# Side-chain recognition between an antibody Fv and a DUF6794 protein

The target is a DUF6794 domain-containing protein from Candidatus Accumulibacter: MKQKQWPATIDEAVGVVIATLSEEDKATISAMAESELIGLHMGLGAWIRNNLGLWSGNRSLLESTGAPNADDASMVIVEAVWERLREMVPKVH

The starting binder is an antibody Fv: VH: EVQLVESGGGLVQPGGSLRLSCAASGFTDSDAYMNWVRQAPGKGLEWVSWINLDGTEIYYADSVKGRFTISRDNAKNSLSLQMNSLRDEDTAVYYCARIPQSSPLHWIDVWGQGTTVTVSS VL: DIQMTQSPSSVSASVGDRVTITCRASQGISAYLAWYQQKPGKAPKFLIYAASNLVSGVPSRFSGSGSGTDFTLTISSLQPEDFATYYCLQKGSNPMTFGGGTKVEIK

In silico complex, binder last:
């Protein structure tokens, strides 16, 4: 039986998410305050849970987050995506 | 062409029950998250419930928890809302609304035309 | 819950007029806001996402702006088919919440 090719680590998951996001959605996420990220639970968080296998047997990713369940694991990844997007510094004024 | 059509609305007394249906066409149901959203007369739109691609993850607004049950049958391209213990404040037009799987930030892109529920004491 | 205060509740305008509709969120939502158009008896239609980005097929006379708490939908030159009710939707905090709507009527 073939295992699906889901990301196995947070860094891989962040890469998949960023590759999927439109430039407009990246801008929306990167402009959020940290306290606003919980609002993504029913947006990007749900997308991560349902598309990266957190309900469907991607134990490697779940374990990589250190979270006890898919809800918390998805939010660890959302926060990592947010941090990565904010670290993307423009080189030109 | 993507379409959503609601049905099952009507007049019911407080404490009664209704079952709403939403028939989908023009897309594969397993590729969409589905919502119910309602609008009371003269009021704004209010989110009611969300169900994931295969029905294994479900959320409700606090105002309807324990009284409403969302479900889907992807083989029939159908979405349902079982509404029990209805109250006057549940009077509204009820819309089903789609979020495509391809939308990571979960933008609602297609709505039905709505079905009217009137709860009259 | 985030309250979305939409104004005006209605506006009377003539074809060719510039129409401006605002939504104000009770707390910050970044640009996590959409606009919808609804005509009587019809399904709402998706116009704008992420505050300022037009959905494919929406006429360029529609534009959106804002971030944080203050958002604007502008119709630069009103056309007969634009008479409708317009709603904003925030997704920056759960549950998602809508503005009360702005009805654009012929003068």
């Amino acid at each position: 039986m073939k295992q699906k090719q889901w990301p196995a680590t947070i860094d891989e998951a962040v890469g998949v998410v960023i590759a999927t996001l439109s430039e407009e959605d990246k801008a929306t996420i990167s402009a959020m305050a940290e306290s606003e990220l919980i609002g993504l639970h029913m947006g990007l968080g749900a997308w991560i849970r349902n598309n990266l296998g957190l309900w469907s047997g991607n134990r490697s990713l779940l374990e990589s987050t250190g979270a006890p369940n898919a809800d918390d694991a998805s939010m660890v990844i959302v926060e990592a995506v947010w941090e990565r997007l904010r670290e993307m510094v423009p080189k030109v004024h | 062409e993507v379409q959503l059509v609601e049905s099952g609305g009507g007049l019911v007394q407080p404490g009664g029950s209704l079952r709403l249906s939403c028939a989908a066409s023009g897309f594969t149901d397993s590729d969409a998250y589905m919502n119910w959203v309602r609008q009371a007369p003269g009021k704004g739109l209010e989110w009611v419930s969300w169900i994931n691609l295969d029905g294994t993850e479900i959320y409700y607004a606090d105002s309807v928890k324990g009284r409403f049950t969302i479900s889907r049958d992807n083989a029939k391209n159908s979405l349902s809302l079982q509404m029990n213990s209805l109250r006057d404040e549940d009077t509204a037009v009820y819309y089903c609304a789609r979020i495509p799987q391809s939308s990571p930030l979960h933008w609602i892109d297609v709505w039905g035309q709505g079905t009217t529920v009137t709860v009259s004491s | 819950d985030i309250q979305m205060t939409q104004s005006p509740s209605s506006v009377s305008a003539s074809v060719g007029d510039r129409v401006t509709i605002t939504c104000r969120a009770s707390q910050g939502i970044s640009a996590y806001l959409a606009w919808y158009q609804q005509k009587p008896g019809k399904a709402p239609k998706f116009l704008i996402y992420a505050a300022s980005n037009l959905v494919s097929g929406v006429p360029s006379r529609f534009s959106g702006s804002g971030s944080g708490t203050d958002f604007t939908l502008t119709i630069s030159s009103l056309q007969p088919e634009d008479f409708a009710t317009y709603y904003c939707l925030q997704k920056g905090s759960n549950p998602m919440t809508f503005g009360g709507g702005t009805k654009v009527e012929i003068k």

The site is largely helical. Target Leu21, Ile29, Leu40, Met42, Leu44 and Trp47 offer nonpolar surface, Glu24, Asp25 and Glu36 carry negative charge, and Arg49, Asn50 and Asn51 form a polar stretch. Numbering is sequential along each chain and follows no antibody convention.

All structures here, and all gains, losses and neutral effects, are computational estimates rather than measurements. Each trial is compared with the reference, the best design up to that point.

## Arg49 and the light-chain CDR-L1 loop

Trial 1 combines heavy-chain E57R with light-chain Y32L and N53T, giving what is predicted to be a worse binder. In the reference, heavy-chain Glu57 forms a salt bridge with target Arg49, while light-chain Tyr32 rests on target Thr28 and Leu40, and light-chain Asn53 on target Glu24. The variant cannot be placed reliably. Repulsion between the arginines is plausible, but the changes are not separated.

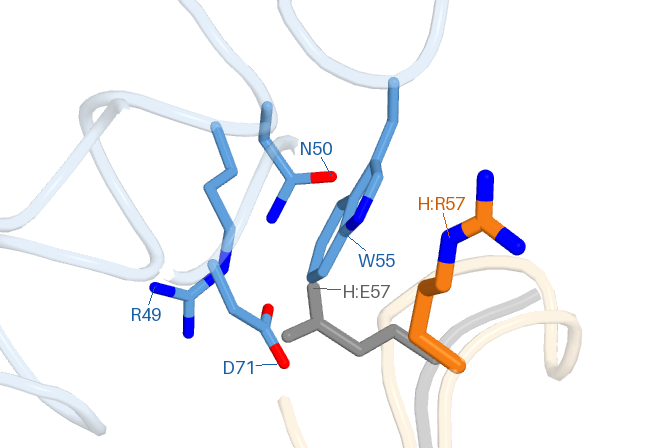
Heavy-chain E57R with target Arg49, Asn50, Trp55 and Asp71; close-ups show the old side chain gray, the new one orange and target residues blue. Each close-up shows one of several predicted models, with close polar atoms joined by dashes; the description keeps to bonds found in a majority of the models.

In trial 2, introducing light-chain Y32F is predicted to lower binding sharply. The ring lying against target Thr28 and Leu40 loses only its hydroxyl, yet no dependable complex emerges. The hydroxyl appears to matter, although the contacts do not show why.

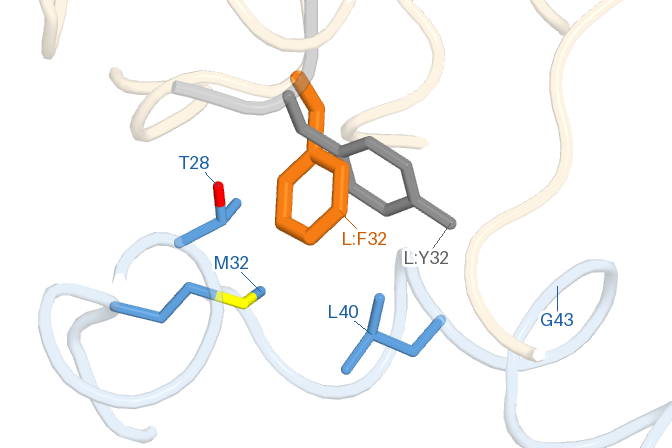
Light-chain Y32F with target Thr28, Met32 and Leu40.

Trial 3 is the light-chain mutant S30G; predicted binding is greatly diminished. The serine hydrogen-bonds to the backbone of target Thr28 and leans on Met32. The mutant's placement is uncertain, but removing the side chain probably costs an anchor that this reference needs.

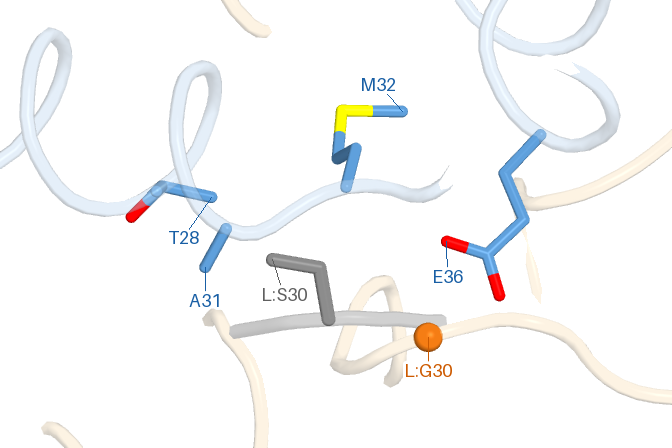
Light-chain S30G with target Thr28, Met32 and Glu36.

Light-chain G28H, in trial 4, is computed to make a far worse binder. The glycine only grazes target Glu36, and the variant has no trustworthy binding geometry. Histidine may crowd the site or disfavor a loop shape that glycine allows.

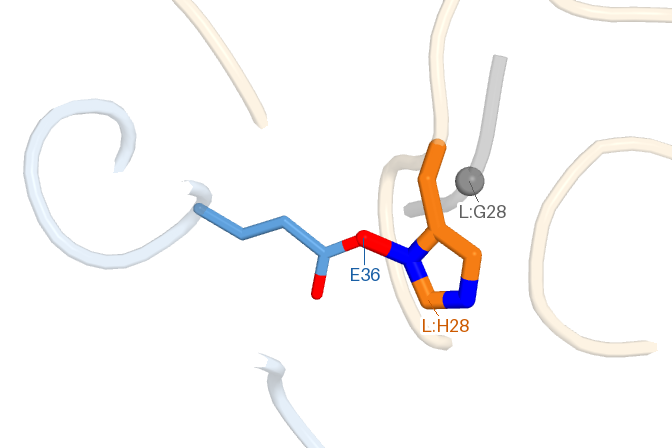
Light-chain G28H beside target Glu36.

## CDR-H3 and the surface around Leu44

In trial 5, introducing heavy-chain Y59R, L105N and H106F is expected to weaken binding greatly. Heavy-chain Tyr59 covers target His41 and Met42, heavy-chain Leu105 lies on target Asp25, Thr28 and Ile29, and heavy-chain His106 hydrogen-bonds to the target Met42 backbone. Two packing groups become more polar and a hydrogen-bonding group disappears. With no reliable complex, any of these could be responsible.

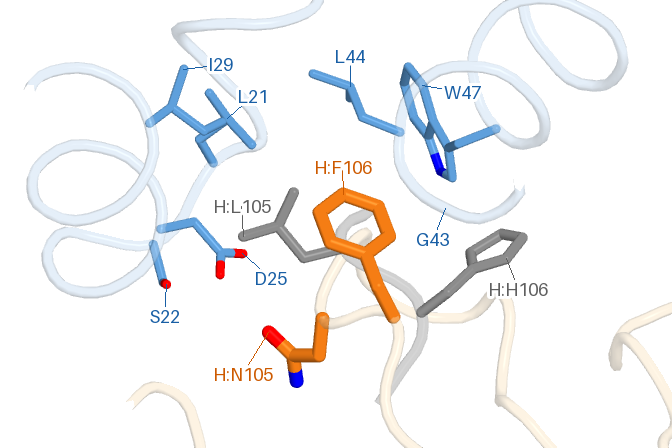
Heavy-chain H106F and L105N with target Asp25, Ile29, Gly43 and Trp47.

Trial 6 carries heavy-chain P104L and H106G with light-chain P95S; predicted binding is enhanced. The leucine keeps proline's contacts with target Leu21 and Trp47 and its backbone hydrogen bond to Leu44, and adds packing against Thr20 and Leu44. The glycine gives up histidine's bond to target Met42, which the new serine only brushes.

Elsewhere, heavy-chain Tyr33 gains contacts with target Ala46 and Trp47, and light-chain Ser30 trades its bond to target Thr28 for one from its own backbone to Glu36. Fuller nonpolar burial is a plausible benefit, though no change is isolated. All three pass into the new reference.

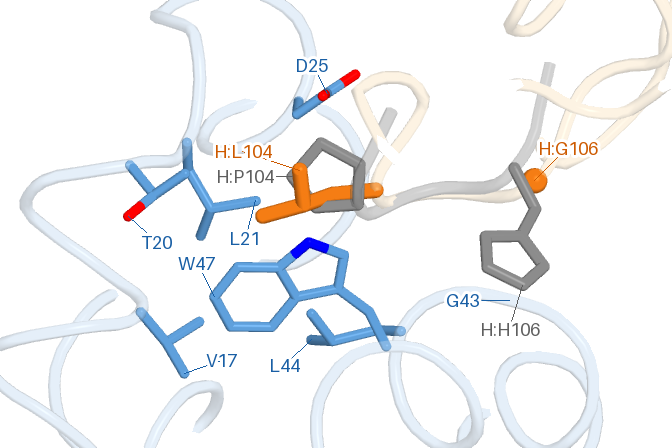
Heavy-chain P104L and H106G with target Thr20, Leu21, Gly43, Leu44 and Trp47.

Trial 7 joins heavy-chain Q101G and G106N to light-chain K91S, and the prediction is a much poorer binder. Heavy-chain Gln101 hydrogen-bonds to target Asn51 and, through its backbone, to Trp47, whereas the other two positions make only marginal contact. Glycine cannot supply the side-chain bond and may loosen CDR-H3, but the variant's geometry is too uncertain to confirm this.

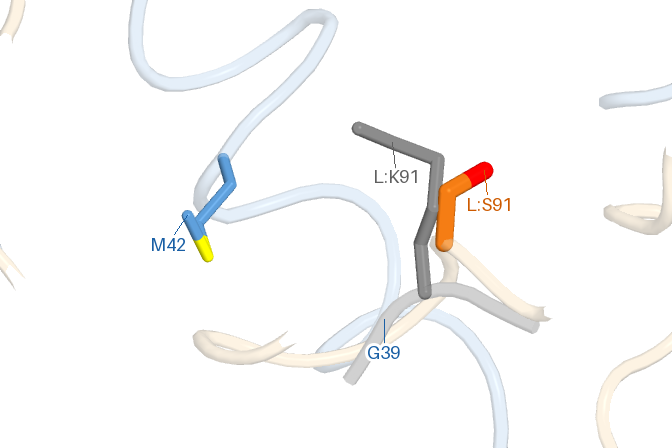
Light-chain K91S with target Gly39 and Met42, the variant laid onto the reference's pose.

## The stretch from Met32 to Ala46

In trial 8, introducing light-chain Y32W is predicted to lower binding. The tyrosine now sits against target Gly39 and Leu40. Tryptophan keeps both and reaches Met32, while light-chain Ser30 loses its own contact with that methionine. The larger ring may be displacing a neighbor, and, like phenylalanine, it lacks tyrosine's hydroxyl.

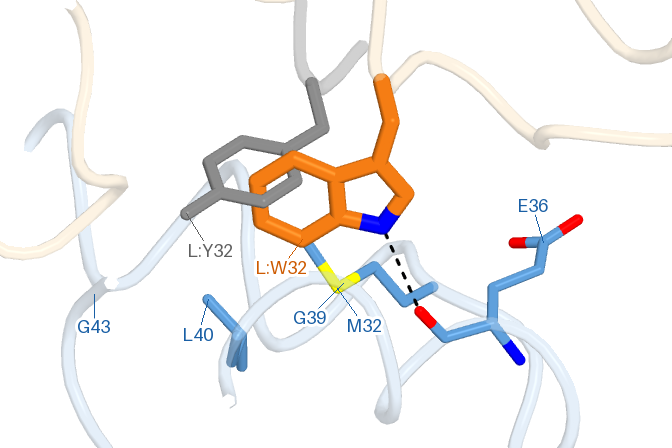
Light-chain Y32W with target Met32, Gly39 and Leu40.

Trial 9 carries heavy-chain Y59V with light-chain G92D and S93N; computed binding is preserved. Valine loses tyrosine's contact with target His41, suggesting that this contact is dispensable here. In CDR-L3, the aspartate remains peripheral, and the asparagine retains serine's packing on target Ile38 and backbone bond to His41. The reference stands.

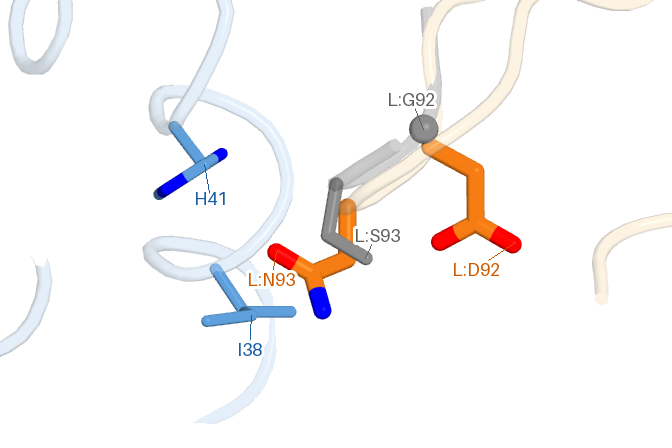
Light-chain S93N and G92D with target Ile38 and His41.

Heavy-chain W50T, D54L and Y59I, together in trial 10, make a far worse binder by prediction. The tryptophan spans target Met42 and Ala46, whereas threonine scarcely reaches Met42. Heavy-chain position 54 stays marginal, and the isoleucine loses target His41. Because that last loss is tolerated in trial 9, the missing tryptophan is the likelier cause, though it is not tested alone.

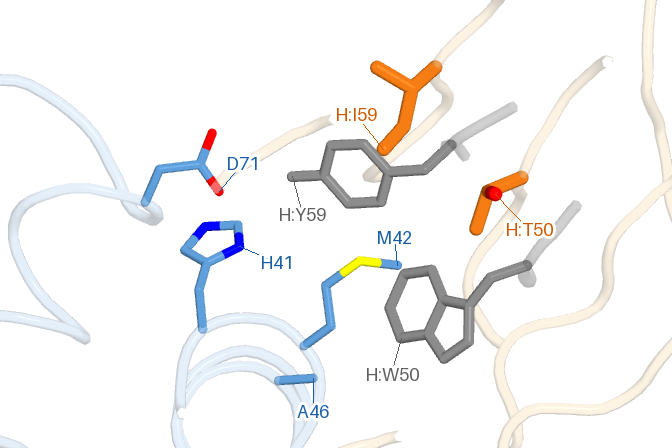
Heavy-chain Y59I and W50T with target His41, Met42 and Ala46.

In trial 11, introducing light-chain S30G into the present reference is predicted to raise binding. Glycine loses the contact with target Met32 but keeps the backbone hydrogen bond to Glu36. In trial 3 the same change removes a side-chain bond to target Thr28. That bond is already absent here, which probably explains why serine can now be spared, although the contacts do not explain the gain itself. The change is carried forward.

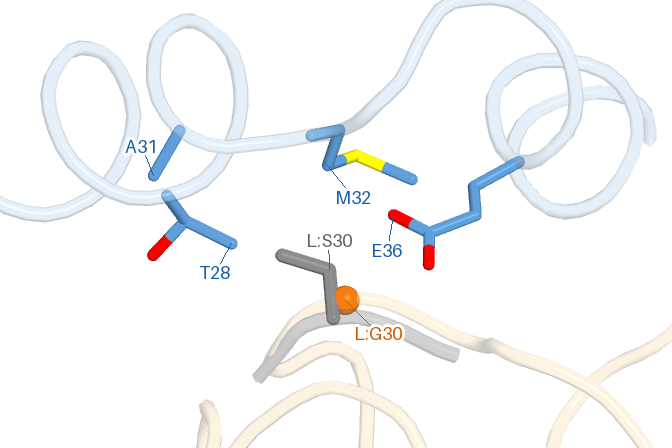
Light-chain S30G with target Thr28, Ala31, Met32 and Glu36.

Trial 12 is the light-chain mutant S93G; modelled binding is essentially unchanged. Packing against target Ile38 disappears, but the backbone bond to His41 survives. The main chain seems to do the useful work here, and the reference keeps its serine.

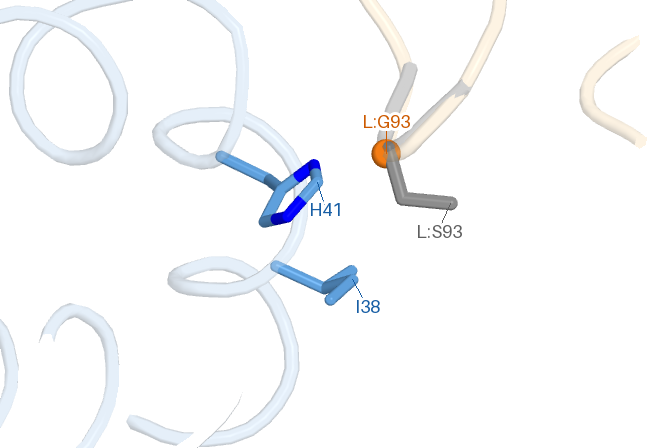
Light-chain S93G with target Ile38 and His41.

## The heavy-chain loops at Trp47, Asn50 and Asn51

Trial 13 combines heavy-chain L53Y and G106Y with light-chain Y32F, and is expected to give a much weaker binder. Heavy-chain Tyr53 adds a hydrogen bond to the target Asn50 backbone, heavy-chain Tyr106 covers target Gly43, Ala46 and Trp47, and the phenylalanine keeps target Gly39 and Leu40. However, heavy-chain Tyr33 and Glu57 lose their respective hydrogen bonds to target Ala46 and Trp55. The added bulk may disturb these neighbors, and Y32F is already unfavorable alone in trial 2.

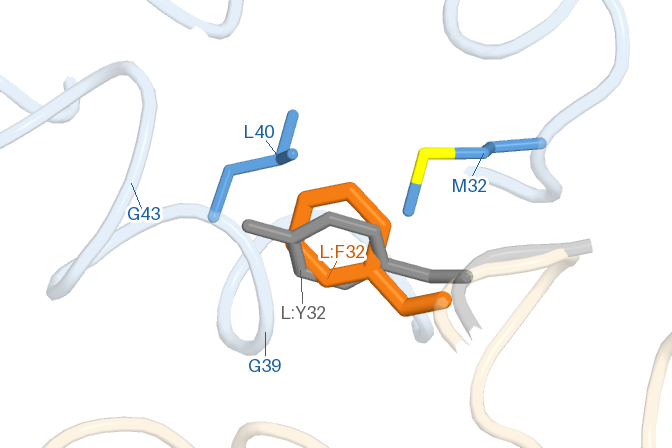
Light-chain Y32F with target Met32, Gly39, Leu40 and Gly43.

In trial 14, introducing heavy-chain Y33T and L105Q with light-chain N94Y is predicted to reduce binding severely. Heavy-chain Tyr33 rests on target Ala46 and bonds to its backbone, heavy-chain Leu105 covers target Asp25, Thr28 and Ile29, and light-chain Asn94 skims target Met42. No convincing complex results. Threonine may be too short and glutamine too polar, but their shares are unknown.

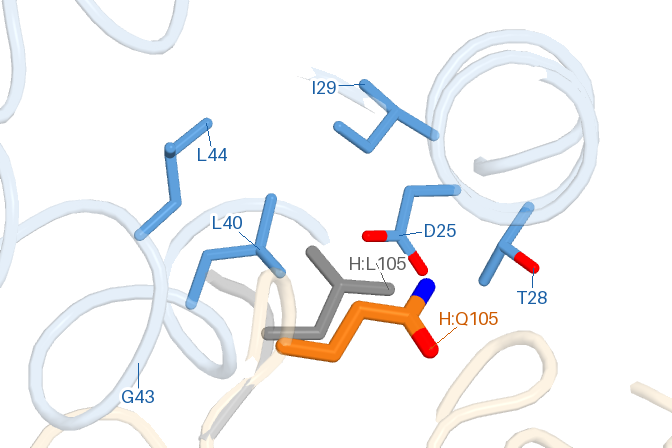
Heavy-chain L105Q with target Asp25, Thr28 and Ile29, the variant laid onto the reference's pose.

Trial 15 is the heavy-chain mutant Q101N; predicted binding is enhanced. Asparagine keeps both the side-chain bond to target Asn51 and the backbone bond to Trp47, while heavy-chain Asn52 gains packing against target Asn50. An amide shorter by one methylene may make the same bonds with less flexibility to surrender. This variant becomes the reference.

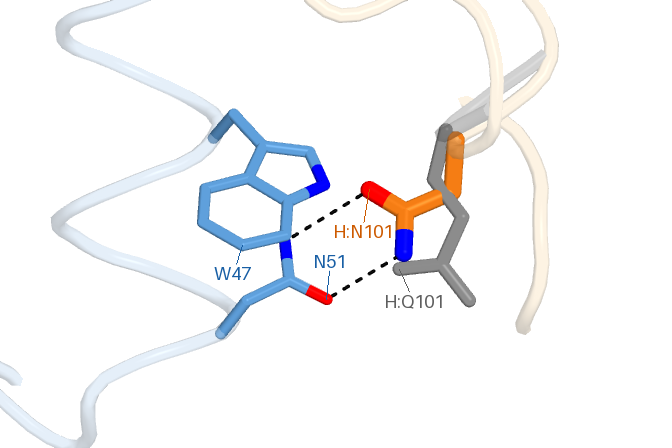
Heavy-chain Q101N with target Trp47 and Asn51.

## The contacts at His41 and Glu24

Light-chain S93L, in trial 16, is computed to be a neutral change and is not retained. Leucine keeps target Ile38 and the backbone bond to His41, and also lies against that histidine. With glycine, asparagine and leucine all tolerated, side-chain size appears to count for little here.

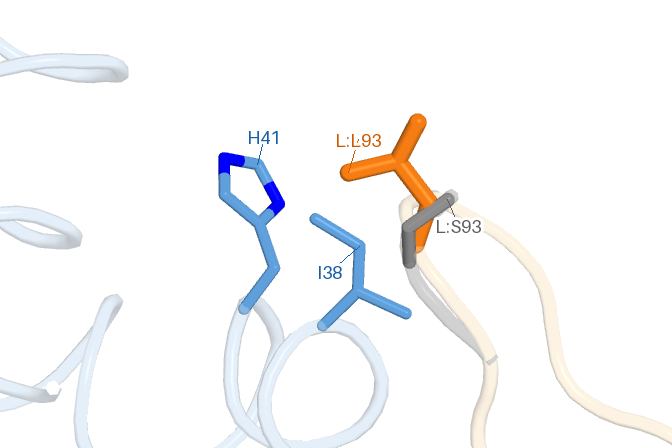
Light-chain S93L with target Ile38 and His41.

In trial 17, introducing heavy-chain Y59P with light-chain Y32F and N53D is predicted to lower binding steeply. Proline abandons target His41 and Met42, phenylalanine exchanges target Gly39 for Met32, and aspartate brings a like charge to the fringe of target Glu24. Backbone strain and repulsion may add to the cost of the missing hydroxyl.

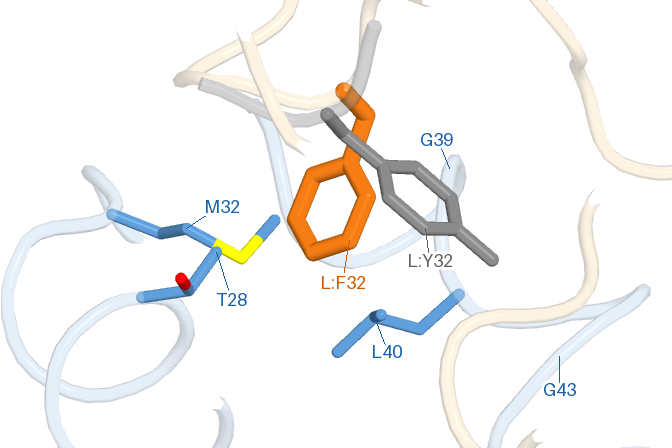
Light-chain Y32F with target Thr28, Met32, Gly39 and Leu40.

Trial 18 is the light-chain mutant N53L; predicted binding is preserved. The leucine in CDR-L2 settles against target Glu24, which asparagine only grazes. Nonpolar contact with a charged residue probably earns little, and the reference is unchanged.

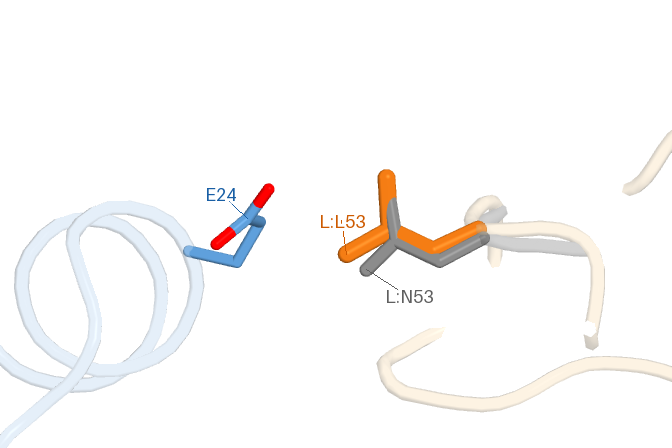
Light-chain N53L beside target Glu24.

## The interface as a whole

The best design, that of trial 15, is predicted to bind far better than the start. It carries heavy-chain Q101N, P104L and H106G and light-chain S30G and P95S.

Its sequence is: VH: EVQLVESGGGLVQPGGSLRLSCAASGFTDSDAYMNWVRQAPGKGLEWVSWINLDGTEIYYADSVKGRFTISRDNAKNSLSLQMNSLRDEDTAVYYCARIPNSSLLGWIDVWGQGTTVTVSS VL: DIQMTQSPSSVSASVGDRVTITCRASQGIGAYLAWYQQKPGKAPKFLIYAASNLVSGVPSRFSGSGSGTDFTLTISSLQPEDFATYYCLQKGSNSMTFGGGTKVEIK

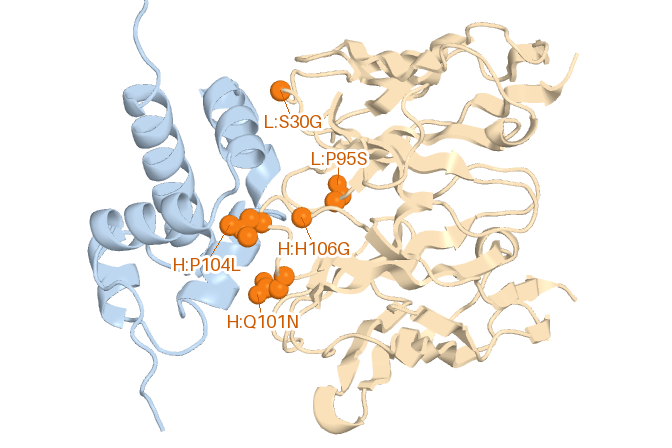
The final complex, with the target pale blue, the binder pale orange and side chains that differ from the start as orange spheres.

In the heavy chain, the predictions favor leucines at 104 and 105 against the target surface formed by Leu21, Ile29, Leu44 and Trp47, glycine at 106, and a short amide at 101 for target Asn51. They also favor keeping heavy-chain Tyr33 and Trp50 over target Ala46, and an acid at heavy-chain 57 opposite target Arg49. Of these preferences, only that at 101 rests on a single change.

In the light chain, they favor tyrosine at 32 and glycine at 28, with glycine at 30 once that residue's backbone engages target Glu36. Light-chain 93 accepts varied side chains, and light-chain 53 accepts leucine. The predictions argue against other rings at light-chain 32, against shrinking or adding polarity to the main packing residues, and against adding bulk merely to make more contact.